# Designing an antibody Fv against a DUF1801 protein

The target is a DUF1801 domain-containing protein from the Terrabacteria group. Its binding site spans several strands and the neighbouring helices and loops, with a mix of hydrophobic, polar and charged side chains.

Target sequence: MFETPQQYIESLPEIAQAWMNEFIDYTAAKYPQVPLVMFRQRPMFKFSDKYTEGYVMFTAASTHFTVHSMEFDLVEAMKEKLPKASFGKGSIKVKFNDEAAKPALYEYVDAVMARHGYAEAK

Starting Fv: VH: QVQLVQSGAEVKKPGASVKVSCKASGYTSSFYFIHWVRQAPGQGLEWMGWILAGTGYANYAQKVQGRVTMTADTSTSTAYMDLRSLRSDDTAVYYCARDDKYRGLNVWGQGTTVTVSS VL: DIVMTQTPLSLSVTPGQPASISCKSSQSVVNILGFSLLYWYLQKPGQPPQLLIYEGSFRASGVPDRFSGSGSGTDFTLKISRVEAEDVGIYYCMQDHETSATFGQGTKVEIK

Predicted starting complex, target first:
Amino acid sequence: MFETPQQYIESLPEIAQAWMNEFIDYTAAKYPQVPLVMFRQRPMFKFSDKYTEGYVMFTAASTHFTVHSMEFDLVEAMKEKLPKASFGKGSIKVKFNDEAAKPALYEYVDAVMARHGYAEAK
Amino acid sequence: QVQLVQSGAEVKKPGASVKVSCKASGYTSSFYFIHWVRQAPGQGLEWMGWILAGTGYANYAQKVQGRVTMTADTSTSTAYMDLRSLRSDDTAVYYCARDDKYRGLNVWGQGTTVTVSS
Amino acid sequence: DIVMTQTPLSLSVTPGQPASISCKSSQSVVNILGFSLLYWYLQKPGQPPQLLIYEGSFRASGVPDRFSGSGSGTDFTLKISRVEAEDVGIYYCMQDHETSATFGQGTKVEIK
């Protein structure tokens, strides 16, 4: 059972830890008003006590990294920018060898935050 | 106490179009889903699609893809479903329902009967 | 599309006795957080559907505790521990795991 974000991240392969830390550090620095909490054994940037009010969440496995939100239409908007990615309901999954995907993944995170009224910290 | 109130019954001929409205009272959030579900006489529920209010983004069931357009006007809290090229098997009661992300269709309109006959 | 299959399609129940309805999906309806995006609705005669169970097992507001949902993955069950006259109608399961939703065929519940 994972009690902290660090415990979850440390359970992952080294390459997955690198991607997780990169996106968590980016998101935490840019949007400090959104807390990183543990929810259902995963670290989640959660907008409210109810996860259905919105979130940004990162997960990873042995070969891929995934950005999750509840903004289904924003996922659709990203499909043309990410020809090698896989898409789910509110999620964008990329393989670790697809470094070229990262700018679009950051754009997706920023779009979700902007929709919920979160602005970049100074 | 969110309520959904739909427009009245319609009688149409094959080949025509119908536009059903669904007005919300109570809450006006920035982003919410309105689903459209129909039920032919004596048949089960058939999902037609949803629209994400506050945006123009919609997703349609494959069976009606190309014949349906769903829109929402957040200034009037009203969603619309426009079904074109009507056929006799489009005869049904059409429901709108609100989706609060992962909590299902927890508020339903009263239904709008659309009859398509020659 | 995910196909939802309900059994039985019809039930006739003596008041006070239990009822059970099965719903099977053609593929998993569980999201990354482990929630089953599986829902149960009751459509009473002459009424719009009403939500009974969301996320596989949680009762909607105002739904009596004689209704319970269970299951995981592809196999789900709605149980009514003691059927009452007001429970008559057609019960539907629905999945909303992907961008598209689908309903089961419905199960008609009647009182003997």

All structures and binding effects here are computer predictions, not measurements. Numbering is sequential along each chain. Binder residues are marked VH or VL, and unmarked residues belong to the target. Each candidate is compared with the baseline, the best design so far.

## VL Ile32Glu

Q: What happens when an acid replaces isoleucine in CDR-L1?

A: The candidate scores far above the start and becomes the baseline. Isoleucine only grazes Met57 and His68, whereas glutamate hydrogen-bonds to Thr59, His64 and Thr66 and forms a salt bridge with Lys93. Satisfying this polar patch probably explains the gain, though nearby contacts also shift, including a new salt bridge from VL Glu55 to Arg40.

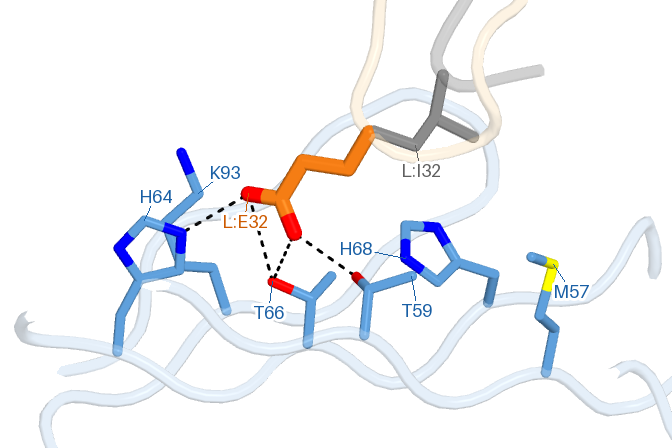
VL Ile32Glu, with the old side chain in gray, the new one in orange, and target residues including Thr59, His64, Thr66 and Lys93 in blue. These views use one predicted model apiece and draw its polar contacts as dashes; some don't hold up in repeat predictions, and the text doesn't count them.

## VH Leu52Glu

Q: How does glutamate fare in place of a CDR-H2 leucine?

A: It scores far below the baseline, so leucine stays. Leucine rests against Phe72 and Asp73, while the mutant cannot be reliably placed on the target. A negative charge plausibly suits neither the aromatic ring nor the neighbouring acid.

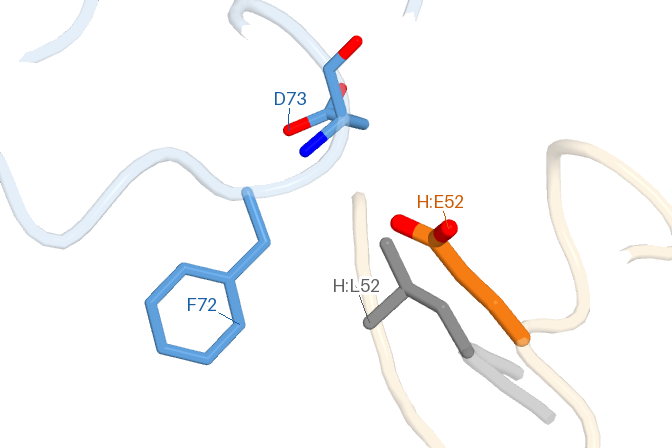
VH Leu52Glu beside target Phe72 and Asp73.

## VL Phe35Asp

Q: What comes of trading a CDR-L1 ring for a short acid?

A: The design falls far below the baseline and is dropped. Phenylalanine lies against Phe39, Arg40 and Tyr51. Aspartate instead makes a salt bridge with Arg40 and a hydrogen bond to Tyr51, which apparently cannot make up for the ring's broad contact.

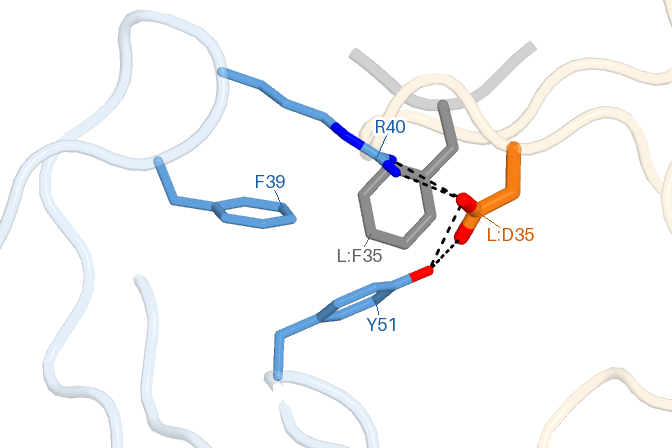
VL Phe35Asp with target Phe39, Arg40 and Tyr51.

## VH Leu52Tyr + VL Leu33Val

Q: What if a CDR-H2 side chain grows while one in CDR-L1 shrinks?

A: The pair scores below the baseline, and both leucines remain. VH Tyr52 keeps Asp73 but loses Phe72, while VL Val33 exchanges Tyr55 for Phe39 and still meets Met57 and His68. Either loss could matter, and their effects cannot be separated.

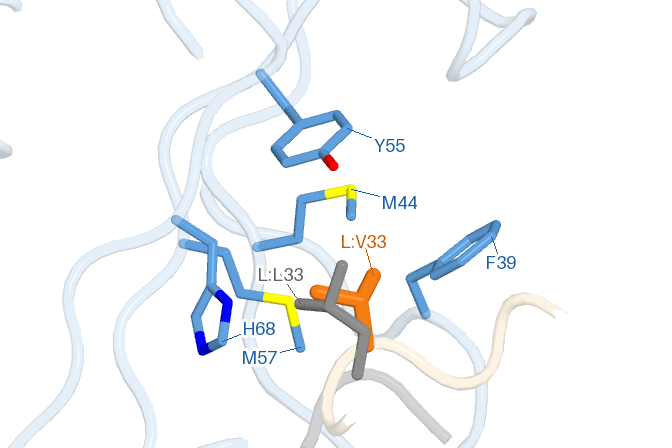
VL Leu33Val among target Phe39, Tyr55, Met57 and His68.

## VH Phe31Asn

Q: How does a small amide compare with phenylalanine in CDR-H1?

A: Asparagine scores above the baseline and is carried forward. Where the ring simply leans on Asp73, the amide hydrogen-bonds to that side chain and to the backbone of Phe72 and Asp73, and it nestles against Glu71 and Phe72. This accessible backbone seems to favor a polar partner.

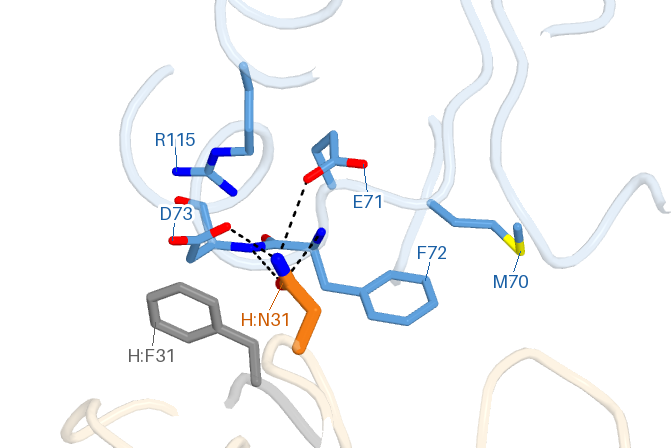
VH Phe31Asn near target Met70, Glu71, Phe72 and Asp73.

## VL Ser36Arg

Q: What does a long, positive side chain do at this CDR-L1 position?

A: It scores about level with the baseline, and serine is retained. Neither residue makes lasting contact with the target, which probably explains the indifference.

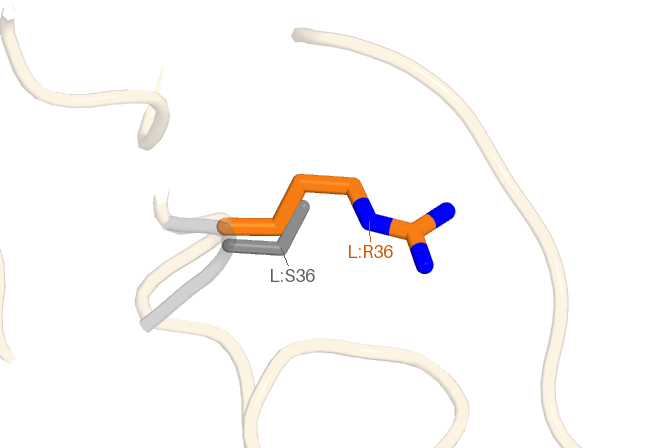
VL Ser36Arg, with no target residue near enough to draw.

## VL Glu32Gln

Q: What follows when the CDR-L1 glutamate becomes a neutral amide?

A: The candidate scores below the baseline, so glutamate stays. Glutamine preserves the hydrogen bonds to Thr59 and Thr66 but loses the one to His64 and the salt bridge with Lys93. Since the two side chains are similar in shape, the charged carboxylate appears to matter.

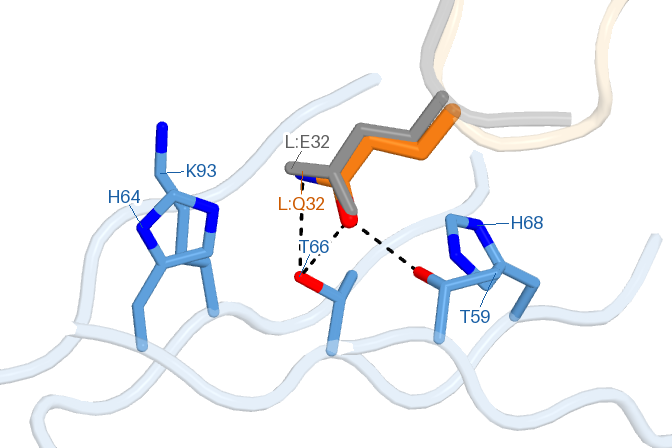
VL Glu32Gln with target Thr59, His64, Thr66, His68 and Lys93.

## VH Tyr102Val

Q: How does valine perform in place of a CDR-H3 tyrosine?

A: The two score about the same, and the baseline stands. Tyrosine touches Met70 and Phe72, while valine touches Tyr51, Thr52 and Met70. One set of contacts may offset the other, suggesting that the ring is dispensable.

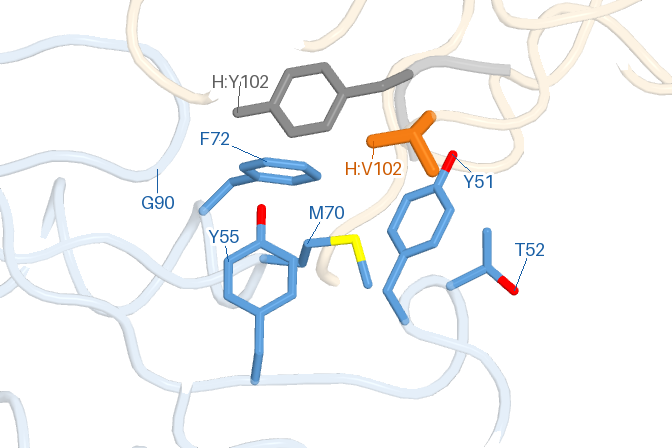
VH Tyr102Val near target Tyr51, Thr52, Met70 and Phe72.

## VH Lys101His + VH Arg103Ser

Q: What is the effect of replacing two long, basic CDR-H3 residues?

A: Together the mutations score below the baseline, and neither is kept. Lysine hydrogen-bonds to the Thr52 backbone and lies along Thr52 and Met70, whereas histidine shifts to Phe72 and Lys89. Arginine only brushes Tyr51 and Thr52, and serine finds no stable partner. The lost lysine contacts are a plausible cause, but neither mutation is tested alone.

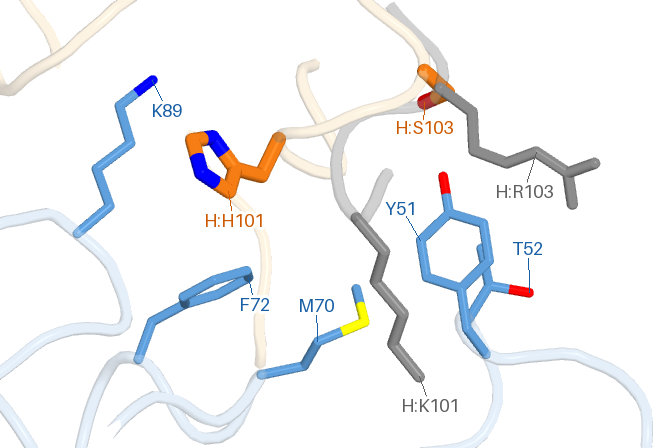
VH Lys101His + VH Arg103Ser with target Tyr51, Thr52, Met70, Phe72 and Lys89.

## VH Asp99Glu + VL Leu33Ile

Q: Where do two conservative mutations, in CDR-H3 and CDR-L1, leave the design?

A: It scores above the baseline, and both are adopted. The longer acid keeps the salt bridge with Lys89, and isoleucine holds Met57 and His68 while losing Tyr55. Elsewhere, VH Tyr57 gains a hydrogen bond to Lys79 and VL Glu32 settles against His64. These contacts do not reveal which mutation helps.

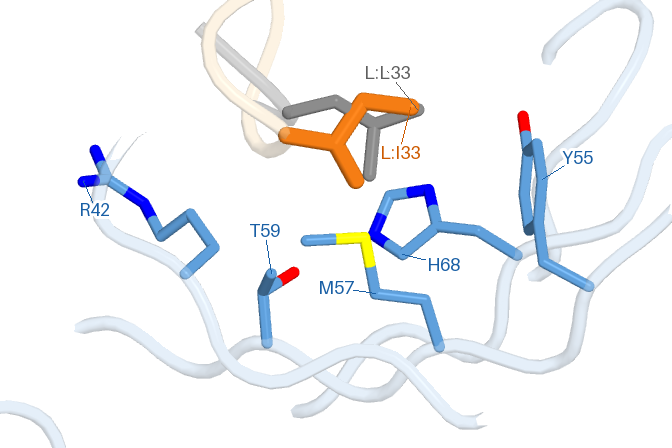
VL Leu33Ile near target Tyr55, Met57 and His68.

## VL Asp96Lys

Q: What does reversing a charge in CDR-L3 do?

A: Lysine scores below the baseline and is discarded. Aspartate forms a salt bridge with Lys89, which the new side chain hardly reaches. Replacing attraction with like-charge repulsion probably outweighs the new contacts between CDR-H3 and Lys89.

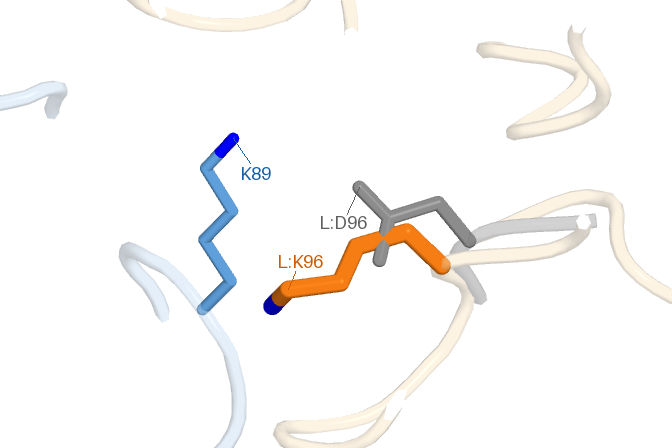
VL Asp96Lys beside target Lys89.

## VH Glu99Ile + VH Arg103Asn

Q: What if an acid and a base in CDR-H3 both become neutral?

A: This candidate lands far below the baseline, which is unchanged. Glutamate pairs with Lys89 and arginine rests on Thr52, but the mutant has no dependable modelled position. Losing the salt bridge is a reasonable suspect, although the second mutation may contribute.

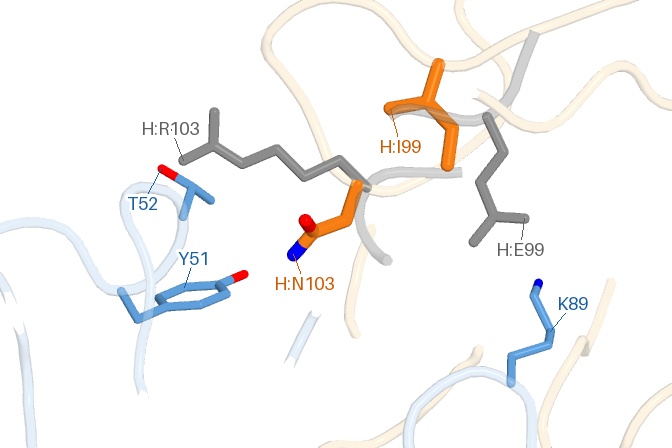
VH Glu99Ile + VH Arg103Asn laid onto the baseline's pose, with target Tyr51, Thr52 and Lys89.

## VL Ile33Met

Q: How does an unbranched side chain compare with isoleucine in CDR-L1?

A: Methionine scores above isoleucine and enters the baseline. It keeps Met57 and His68 and restores the contact with Tyr55. Its length and flexibility probably let it fit against all three.

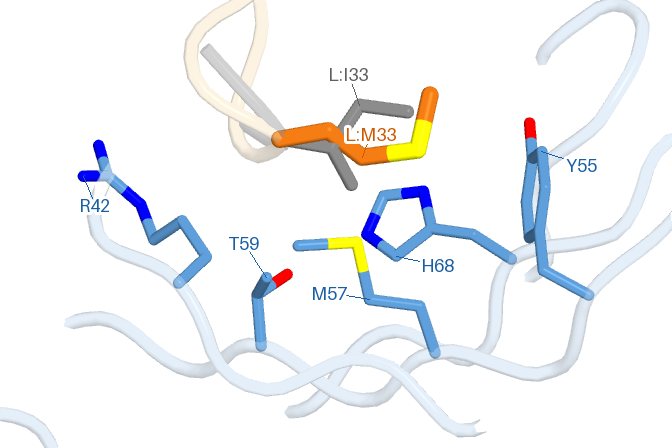
VL Ile33Met among target Tyr55, Met57 and His68.

## VL Met33Ser

Q: What about a small, polar residue at the same position?

A: Serine scores below the baseline, leaving methionine in place. It touches Met57 and hydrogen-bonds to His68, but gives up the packing against Tyr55 and His68. This patch appears to prefer nonpolar bulk to an extra hydrogen bond.

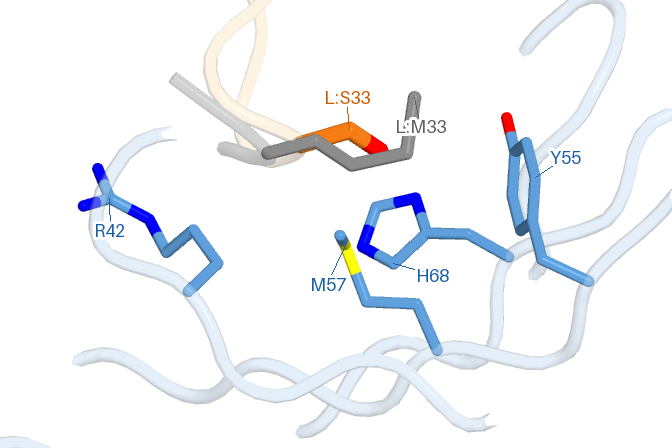
VL Met33Ser with target Arg42, Tyr55, Met57 and His68.

## VH Lys101Tyr + VL Glu32Gly

Q: What results from adding a ring in CDR-H3 and removing a side chain in CDR-L1?

A: The combination scores below the baseline and is set aside. Tyrosine still meets Thr52 and Met70 but lacks lysine's hydrogen bond to the Thr52 backbone. Glycine keeps a backbone hydrogen bond to Arg42 while losing the bonds to Thr59, His64 and Thr66. Both losses may count.

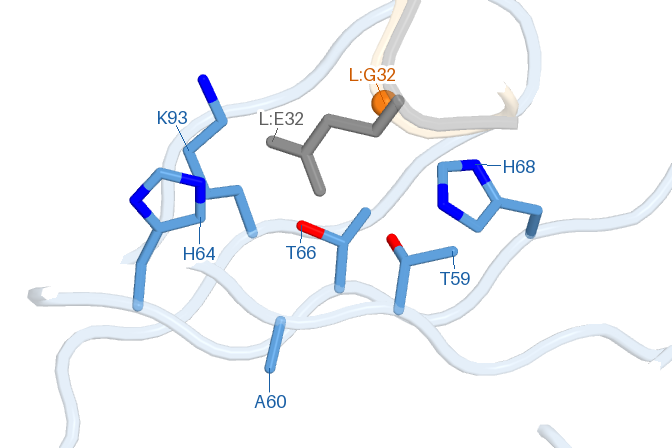
VL Glu32Gly near target Thr59, His64, Thr66 and Lys93.

## The resulting design

The best design carries VH Phe31Asn + VH Asp99Glu + VL Ile32Glu + VL Leu33Met. It scores far above the start, and its interface is predicted with confidence.

Final Fv: VH: QVQLVQSGAEVKKPGASVKVSCKASGYTSSNYFIHWVRQAPGQGLEWMGWILAGTGYANYAQKVQGRVTMTADTSTSTAYMDLRSLRSDDTAVYYCAREDKYRGLNVWGQGTTVTVSS VL: DIVMTQTPLSLSVTPGQPASISCKSSQSVVNEMGFSLLYWYLQKPGQPPQLLIYEGSFRASGVPDRFSGSGSGTDFTLKISRVEAEDVGIYYCMQDHETSATFGQGTKVEIK

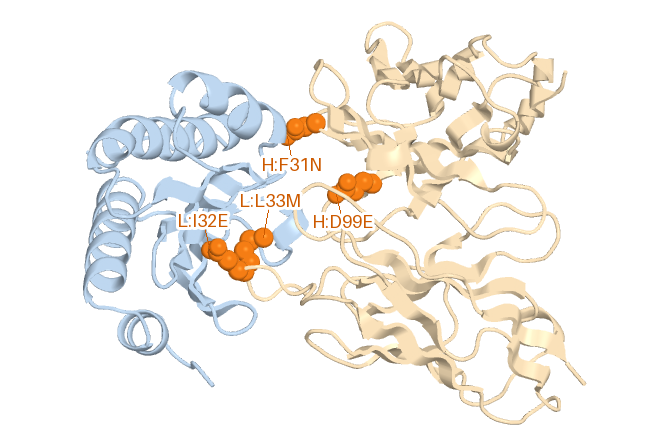
The final complex, with the target in pale blue, the binder in pale orange and the mutated side chains as orange spheres.

## What this target wants

In CDR-L1, the predictions favor glutamate at VL 32 for the polar patch of Thr59, His64 and Thr66. They also favor a flexible hydrophobic side chain at VL 33, against Tyr55, Met57 and His68, and phenylalanine at VL 35, against Phe39, Arg40 and Tyr51.

Around Phe72 and Asp73, they prefer asparagine at VH 31 to bond with the backbone and leucine at VH 52 to pack. Acids at VH 99 and VL 96 suit Lys89, and lysine at VH 101 appears useful beside Thr52, although the evidence for VH 99 and VH 101 comes only from paired mutations. VL 36 and VH 102 each tolerate the one substitution tried.

The predictions argue against acids at VH 52 or VL 35, a positive charge facing Lys89, a neutral residue at VL 32 and a small polar one at VL 33.